# Variants of a minibinder against bacterial cytidine deaminase

The target was a bacterial cytidine deaminase: MIAIARDTLRILEDAARTASRNAYAPYSNFPVGAALLAEDGEVYVGCNVENASFGLTACAERCAVYAAVSEGRGRGDFAALLIFVPGDVCHAPCGACRQVLSEFLLPHTPVYSACGTGEIVAWTMDELLPDSFELPVSGAE

The starting binder was: SILRMFRRVAEAFIKSMKNPKLRQQLKDMVDQIFKEAADFGDLKTDAGIVKTYDRIKAALDEVAAQ

Computed backbone of the complex, before any changes:
């Protein structure tokens, strides 16, 4: 269920790969980049920023979301997210980052992972994190 | 909308250069590529926009190889 055009996907991959060059990943040596596409064509990038206290590490896709929100974006503004990971396996976002993404990406929004083989794997946000954690309210949506 | 995305990605390419001399070099190359594309009418069609993007990506690869 991939909804975006081929040229758009290629451009997002290039942006995410380029952003990964700035990653601060001295502990894992696993530089990741992210490119977040808004519905109006804006692109926000991020890279992972690790910390010696691992709970403080920020993933690439989280950083991209924070950049977008800092520029006034909100839930429902996003058409797609792509992460670029090194190596031969197109890893999905980690569980904590899926929760962050689910706050801002709608259930149908595509999430892509590209890796060093040139392969791209896709999910919808709903496939990555069905029944995401929400603050306890009356149980409506 | 595709032109807006290309402009934003080009800016991200420039910002990816930590060396300020390489960053300025890439910015100058990108500015010239956009100027030439505008002068020749390449930014008026999707095909011309993609061609312009490919030139910008090649400029990034060239500068990054330094």
């Amino acid at each position: 269920m991939i909804a975006i055009a081929r040229d758009t996907l290629r451009i997002l991959e290039d942006a995410a790969r380029t952003a990964s060059r700035n990653a601060y990943a001295p502990y894992s040596n696993f530089p990741v980049g992210a490119a977040l596409l808004a519905e109006d064509g804006e692109v926000y990038v991020g890279c992972n920023v690790e910390n010696a206290s691992f709970g403080l590490t920020a993933c690439a896709e989280r950083c991209a979301v924070y950049a977008a929100v800092s520029e006034g974006r909100g839930r429902g503004d996003f058409a797609a997210l792509l992460i670029f990971v090194p190596g031969d396996v197109c890893h999905a976002p980690c569980g904590a980052c899926r929760q962050v993404l689910s706050e801002f990406l709608l259930p149908h929004t595509p999430v892509y992972s590209a890796c060093g083989t040139g392969e791209i794997v896709a999910w919808t946000m709903d496939e990555l994190l069905p029944d995401s954690f929400e603050l306890p309210v009356s149980g409506a949506e | 909308s595709i032109l807006r995305m290309f402009r934003r990605v080009a800016e991200a390419f420039i910002k990816s250069m930590k060396n300020p001399k390489l960053r300025q070099q890439l910015k100058d190359m990108v500015d010239q590529i956009f100027k030439e594309a505008a002068d020749f009418g390449d930014l008026k069609t999707d095909a011309g926009i993609v061609k312009t993007y490919d030139r910008i990506k090649a400029a990034l690869d060239e500068v990054a190889a330094q």

All structures and effects on binding described here are a computational model's best guesses, and none was measured.

1. The first variant carried F13Y in binder helix 1, where F13 lay against target D14 and T18. In the prediction, it looked like a large step backward from the starting design. The model could not place the binder reliably, leaving no contacts to interpret. A hydroxyl at the ring's tip may have been hard to accommodate here. F13 was retained.

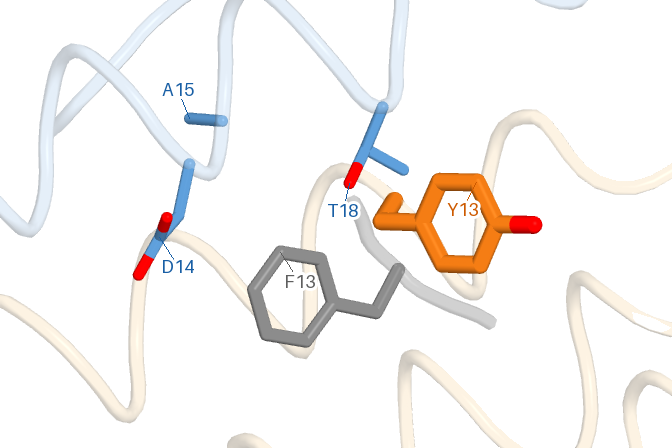
F13Y beside target D14, A15 and T18, with the old side chain in gray, the new one in orange and target residues in blue. Throughout, dashed lines are the polar contacts of just the one model drawn; the text counts only contacts that most of the models share.

2. K18H altered a binder loop residue that touched target N22. The swap seemed to diminish predicted affinity sharply, and the starting design remained the current lead. No dependable binding mode emerged. Histidine is shorter than lysine and mostly uncharged, but that single contact did not explain so large an effect.

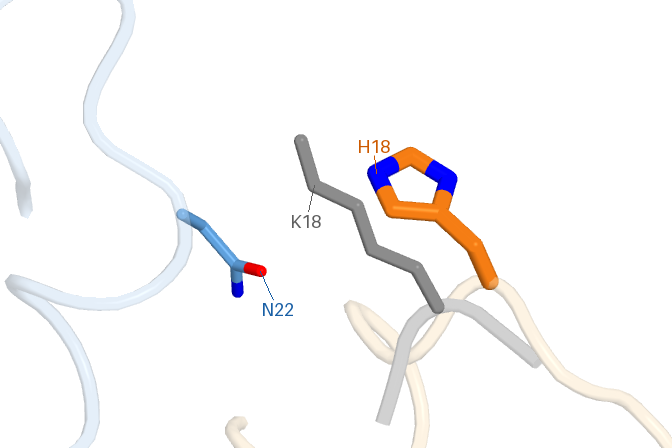
K18H near target N22, with the variant overlaid on the earlier design's pose.

3. A12I enlarged a helix 1 residue that rested on V45, in a target strand. Predicted recognition of the target was greatly improved, and this variant became the current lead. I12 still met V45, and binder R8 gained a hydrogen bond to the backbone of target V43. Binder R4, S16 and K18 stopped packing against target E42, T18 and N22, respectively. The branched side chain probably filled this nonpolar patch better than a methyl group could.

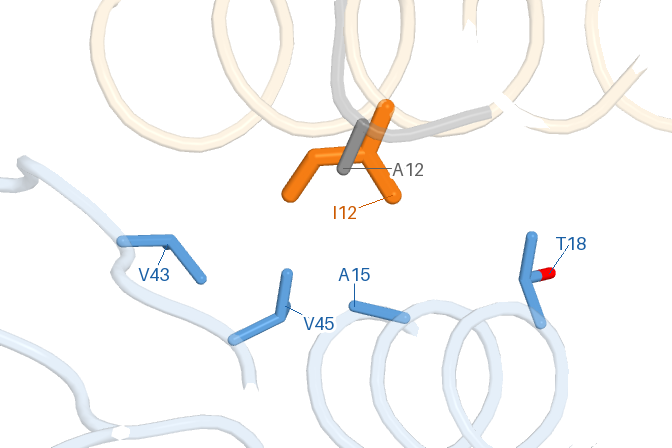
A12I with target A15, T18, V43 and V45.

4. V9K changed a helix 1 valine that, in the starting complex, sat among target I11, A15 and V43. The variant was predicted to bind far less tightly than the current lead and was set aside. Its position on the target was uncertain. Burying a charge among these nonpolar residues would likely cost hydration without supplying a counter-charge.

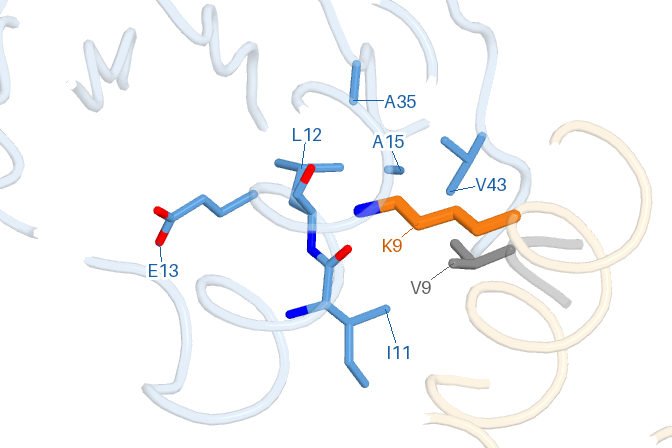
V9K overlaid on the earlier design's pose, near target I11, L12, A15 and V43.

5. M5W replaced a helix 1 methionine that contacted target T8, I11, L12, L37, G41 and V43. This binder fell far short of the current lead in modelled binding, so M5 stayed. W5 kept T8, L37 and G41, including a hydrogen bond to the G41 backbone, but lost I11, L12 and V43. The rigid indole apparently could not follow a pocket that flexible methionine filled, and a new salt bridge from binder R8 to target E71 did not compensate.

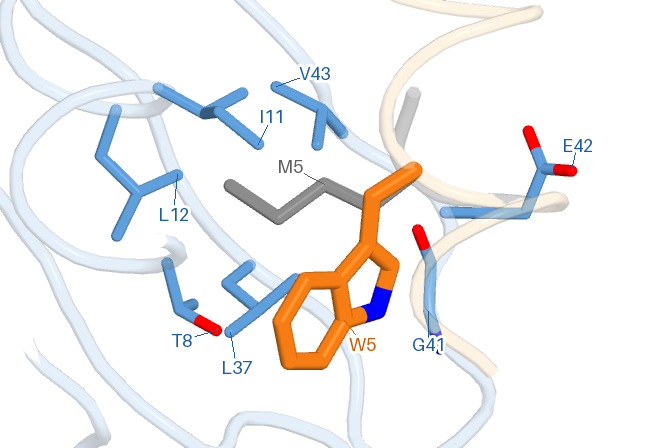
M5W among target T8, I11, L12, L37, G41 and V43.

6. Y53I exchanged a helix 3 tyrosine that leaned on target R10 and I11 and hydrogen-bonded to D14. The swap severely hurt predicted binding and was dropped. The model found no convincing placement for the variant. Isoleucine lacks both the ring and the hydroxyl, and either loss could have mattered.

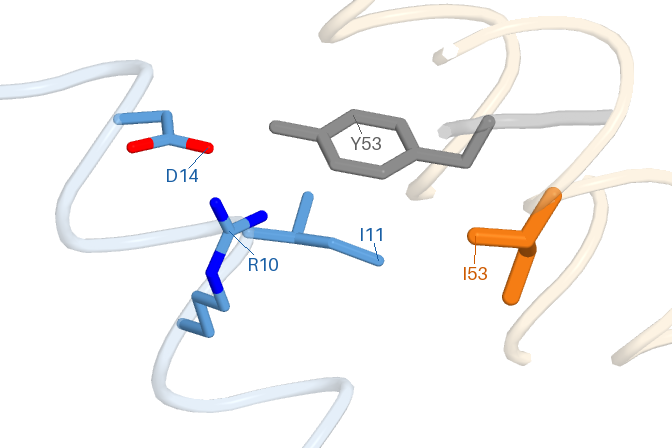
Y53I with target R10, I11 and D14.

7. L60Y changed a helix 3 leucine that only grazed target T18. In the model, the variant looked like an improvement, and it became the current lead. Y60 hydrogen-bonded to target T18 and R21, while binder Y53 lost its packing against target R10. The longer aromatic side chain may have suited the gap to the target helix, although this swap alone could not separate ring from hydroxyl.

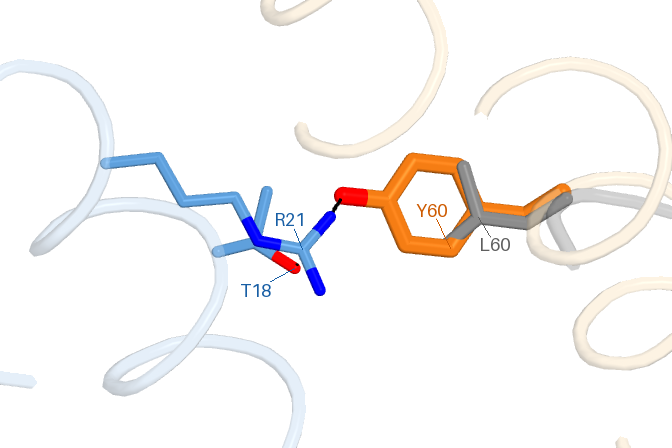
L60Y with target T18 and R21.

8. M5W was next made in the lead containing Y60, where M5 occupied the same pocket. It seemed to reduce computed affinity greatly and was not kept. W5 again lost target I11, L12 and V43. Binder S1 and R4 also lost a backbone hydrogen bond and packing, respectively, with target D40, and Y60 lost its bond to target T18. The repeated result suggested that tryptophan fitted the pocket poorly.

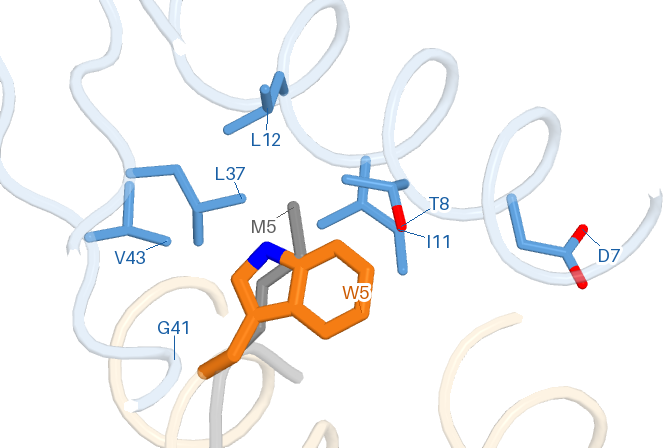
M5W in the Y60 background, with target T8, I11, L12, L37, G41 and V43.

9. R8N shortened a helix 1 arginine that formed a salt bridge with target E42 and a hydrogen bond to the V43 backbone. Predicted recognition was about equal to that of the current lead, which kept R8. N8 hydrogen-bonded to both partners, and binder V9 gained contact with target V43. A neutral polar group could apparently stand in for the charge.

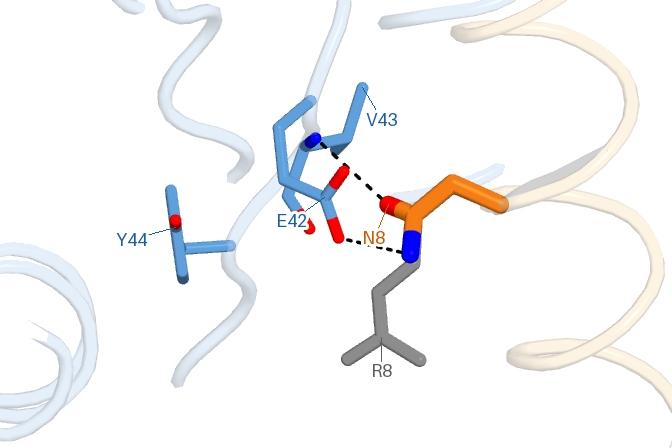
R8N with target E42, V43 and Y44.

10. Y60F removed the hydroxyl through which binder Y60 bonded to target T18 and R21. The variant was expected to bind about as tightly as the current lead, and Y60 stayed. F60 made only glancing contact with those residues. The advantage over leucine therefore probably came from the aromatic ring more than from the hydrogen bonds.

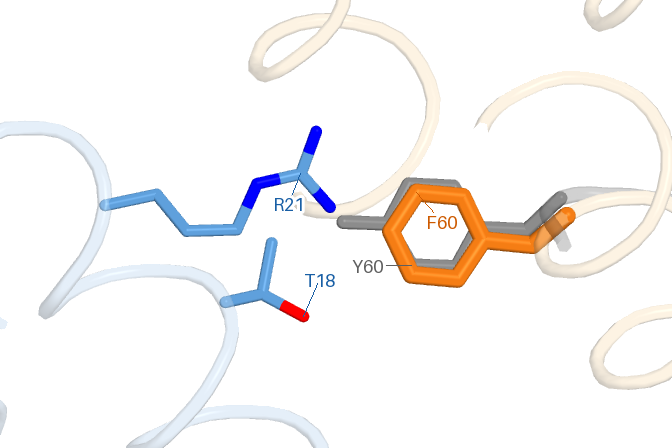
Y60F with target T18 and R21.

11. I2F placed a ring at the start of helix 1, where I2 touched target I11. This binder roughly matched the current lead in predicted binding and was not adopted. F2 merely brushed target D7 and T8, suggesting that the original contact contributed little.

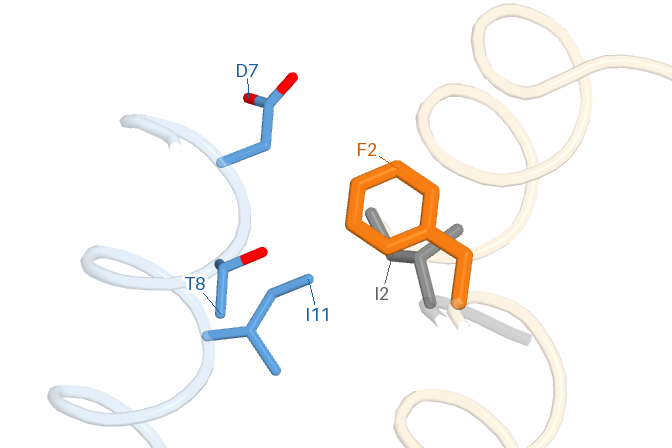
I2F with target D7, T8 and I11.

12. M17I altered a binder loop residue with no consistent target contact. The swap was about neutral for computed binding, and M17 remained. I17 likewise did not engage the target, which plausibly made the two nonpolar side chains interchangeable.

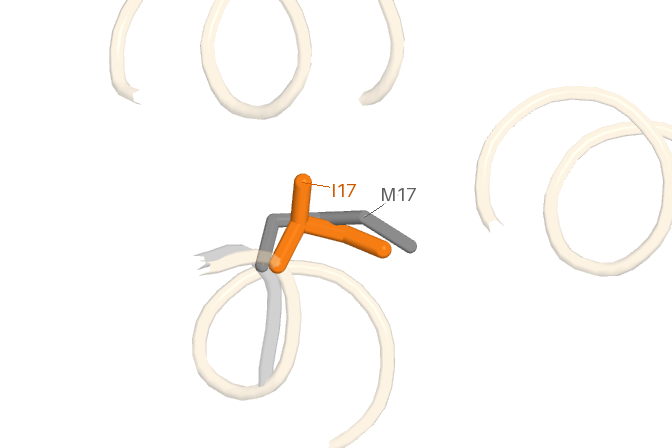
M17I, with no target residue near enough to be drawn.

13. F13W enlarged the helix 1 ring lying against target D14 and T18. The variant looked like a step backward in the prediction, so F13 was kept. W13 preserved both contacts and hydrogen-bonded to T18, but binder Y60 lost its own bond there. Binder K57 gained a salt bridge with target D14 while approaching the like-charged target R10. The extra bulk may have disturbed the seating of helix 3, since Y60F argued against the lost bond as the sole cause.

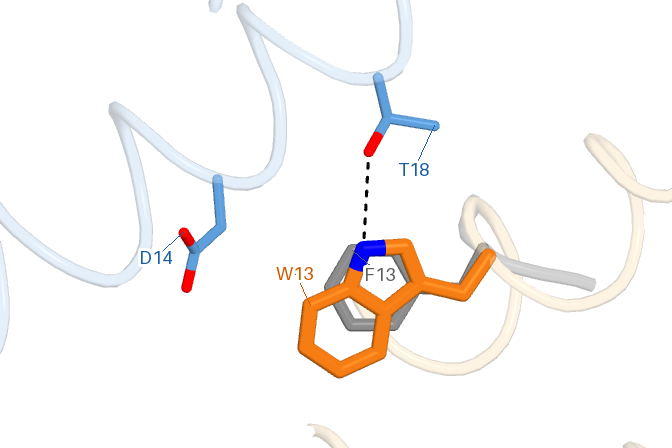
F13W with target D14 and T18.

14. A64L lengthened a residue near the end of helix 3 that scarcely reached target R21. The swap seemed to enhance predicted affinity and was carried into the current lead. L64 also only skimmed R21, so the contacts did not explain the gain.

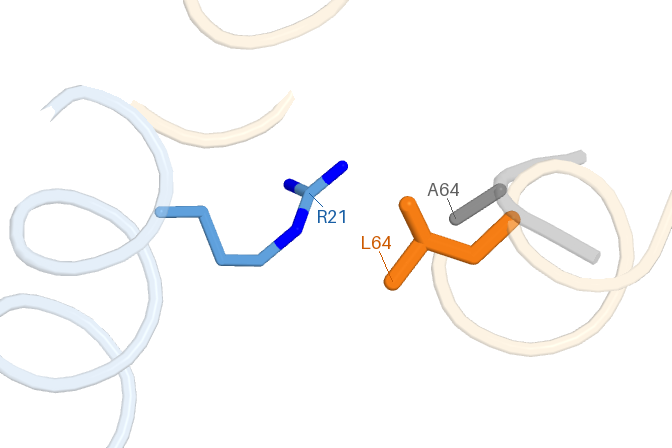
A64L with target R21.

15. F6V reduced a helix 1 side chain that had no lasting contact with the target. Modelled recognition improved, and the variant became the current lead. V6 lightly touched target I11, binder Y53 gained packing against target D14, and binder M5 lost its backbone hydrogen bond with target G41. The smaller residue may have acted indirectly, letting the binder's helices settle differently.

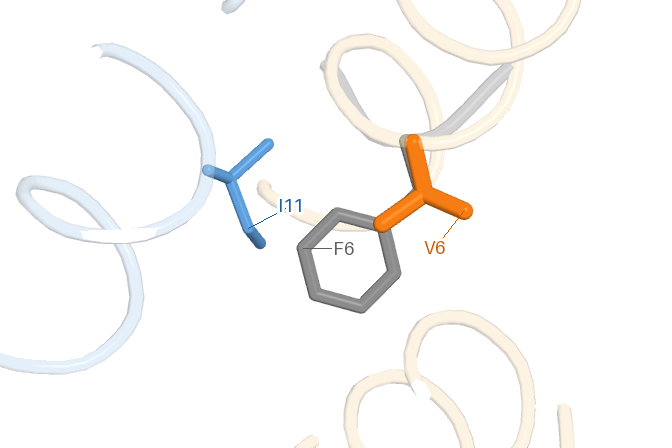
F6V with target I11.

16. K21R changed a lysine in binder helix 2 that did not steadily engage the target. The variant was predicted to bind about as tightly as the current lead, which retained K21. The arginine found no regular partner either, although binder M5 gained contact with target G41. Conserving a charge outside the interface presumably changed little.

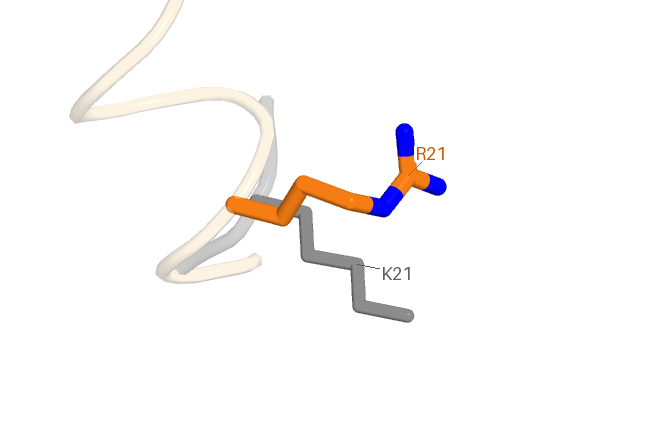
Binder K21R, with no target residue close enough to be shown.

17. I2L exchanged the helix 1 isoleucine resting on target I11 for its isomer. This binder was on a par with the current lead in computed binding, and I2 stayed. L2 made only faint contact with target T8 and I11. Target G41 traded contact with binder R4 for M5, and binder L64 settled against target R21. Together with I2F, this suggested a tolerant position.

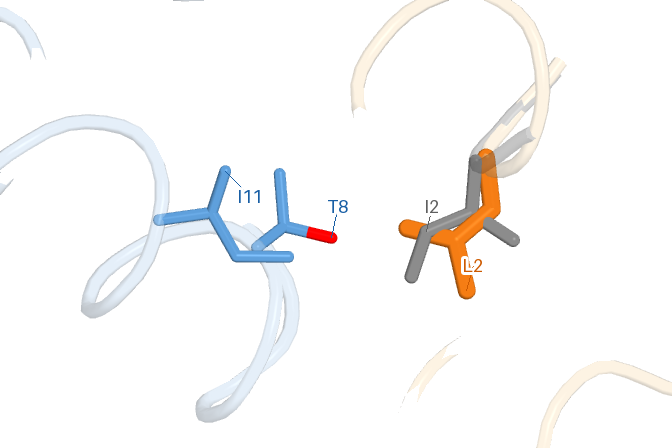
I2L with target T8 and I11.

The best design overall carried F6V+A12I+L60Y+A64L. It was predicted to bind far better than the start, with a confidently modelled interface.

Its sequence was: SILRMVRRVAEIFIKSMKNPKLRQQLKDMVDQIFKEAADFGDLKTDAGIVKTYDRIKAAYDEVLAQ

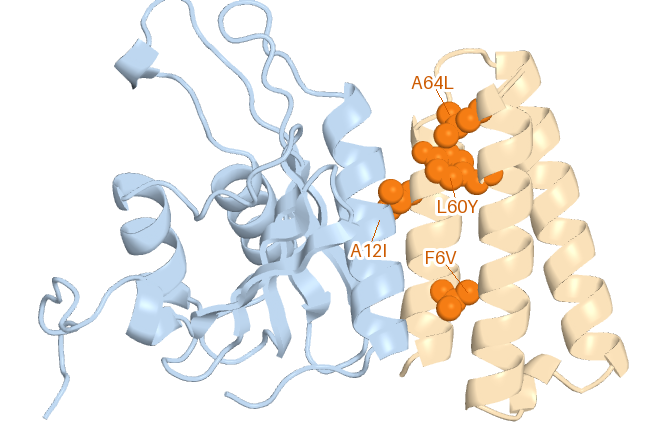
The whole final complex, with the target in pale blue, the binder in pale orange and side chains that differ from the start as orange spheres.

For this target, the predictions favored a binder whose helix 1 covered the nonpolar surface between the target's helix and strands. This called for flexible methionine at position 5 in the pocket around target I11, L12, L37 and V43, a small nonpolar valine at 9, isoleucine over alanine at 12 against target V45, and phenylalanine at 13 beside target D14 and T18. At binder position 8, either arginine or asparagine supplied polar bonds to target E42 and the V43 backbone.

On helix 3, the predictions favored tyrosine at 53, against target I11 and D14, and an aromatic ring at 60, near target T18 and R21. Binder V6 and L64 were preferred for less clear reasons, while positions 2, 17 and 21 tolerated the swaps tried. The changes to avoid in the binder, according to the model, were tryptophan at 5, lysine at 9, tyrosine or (less severely) tryptophan at 13, histidine at 18 and isoleucine at 53.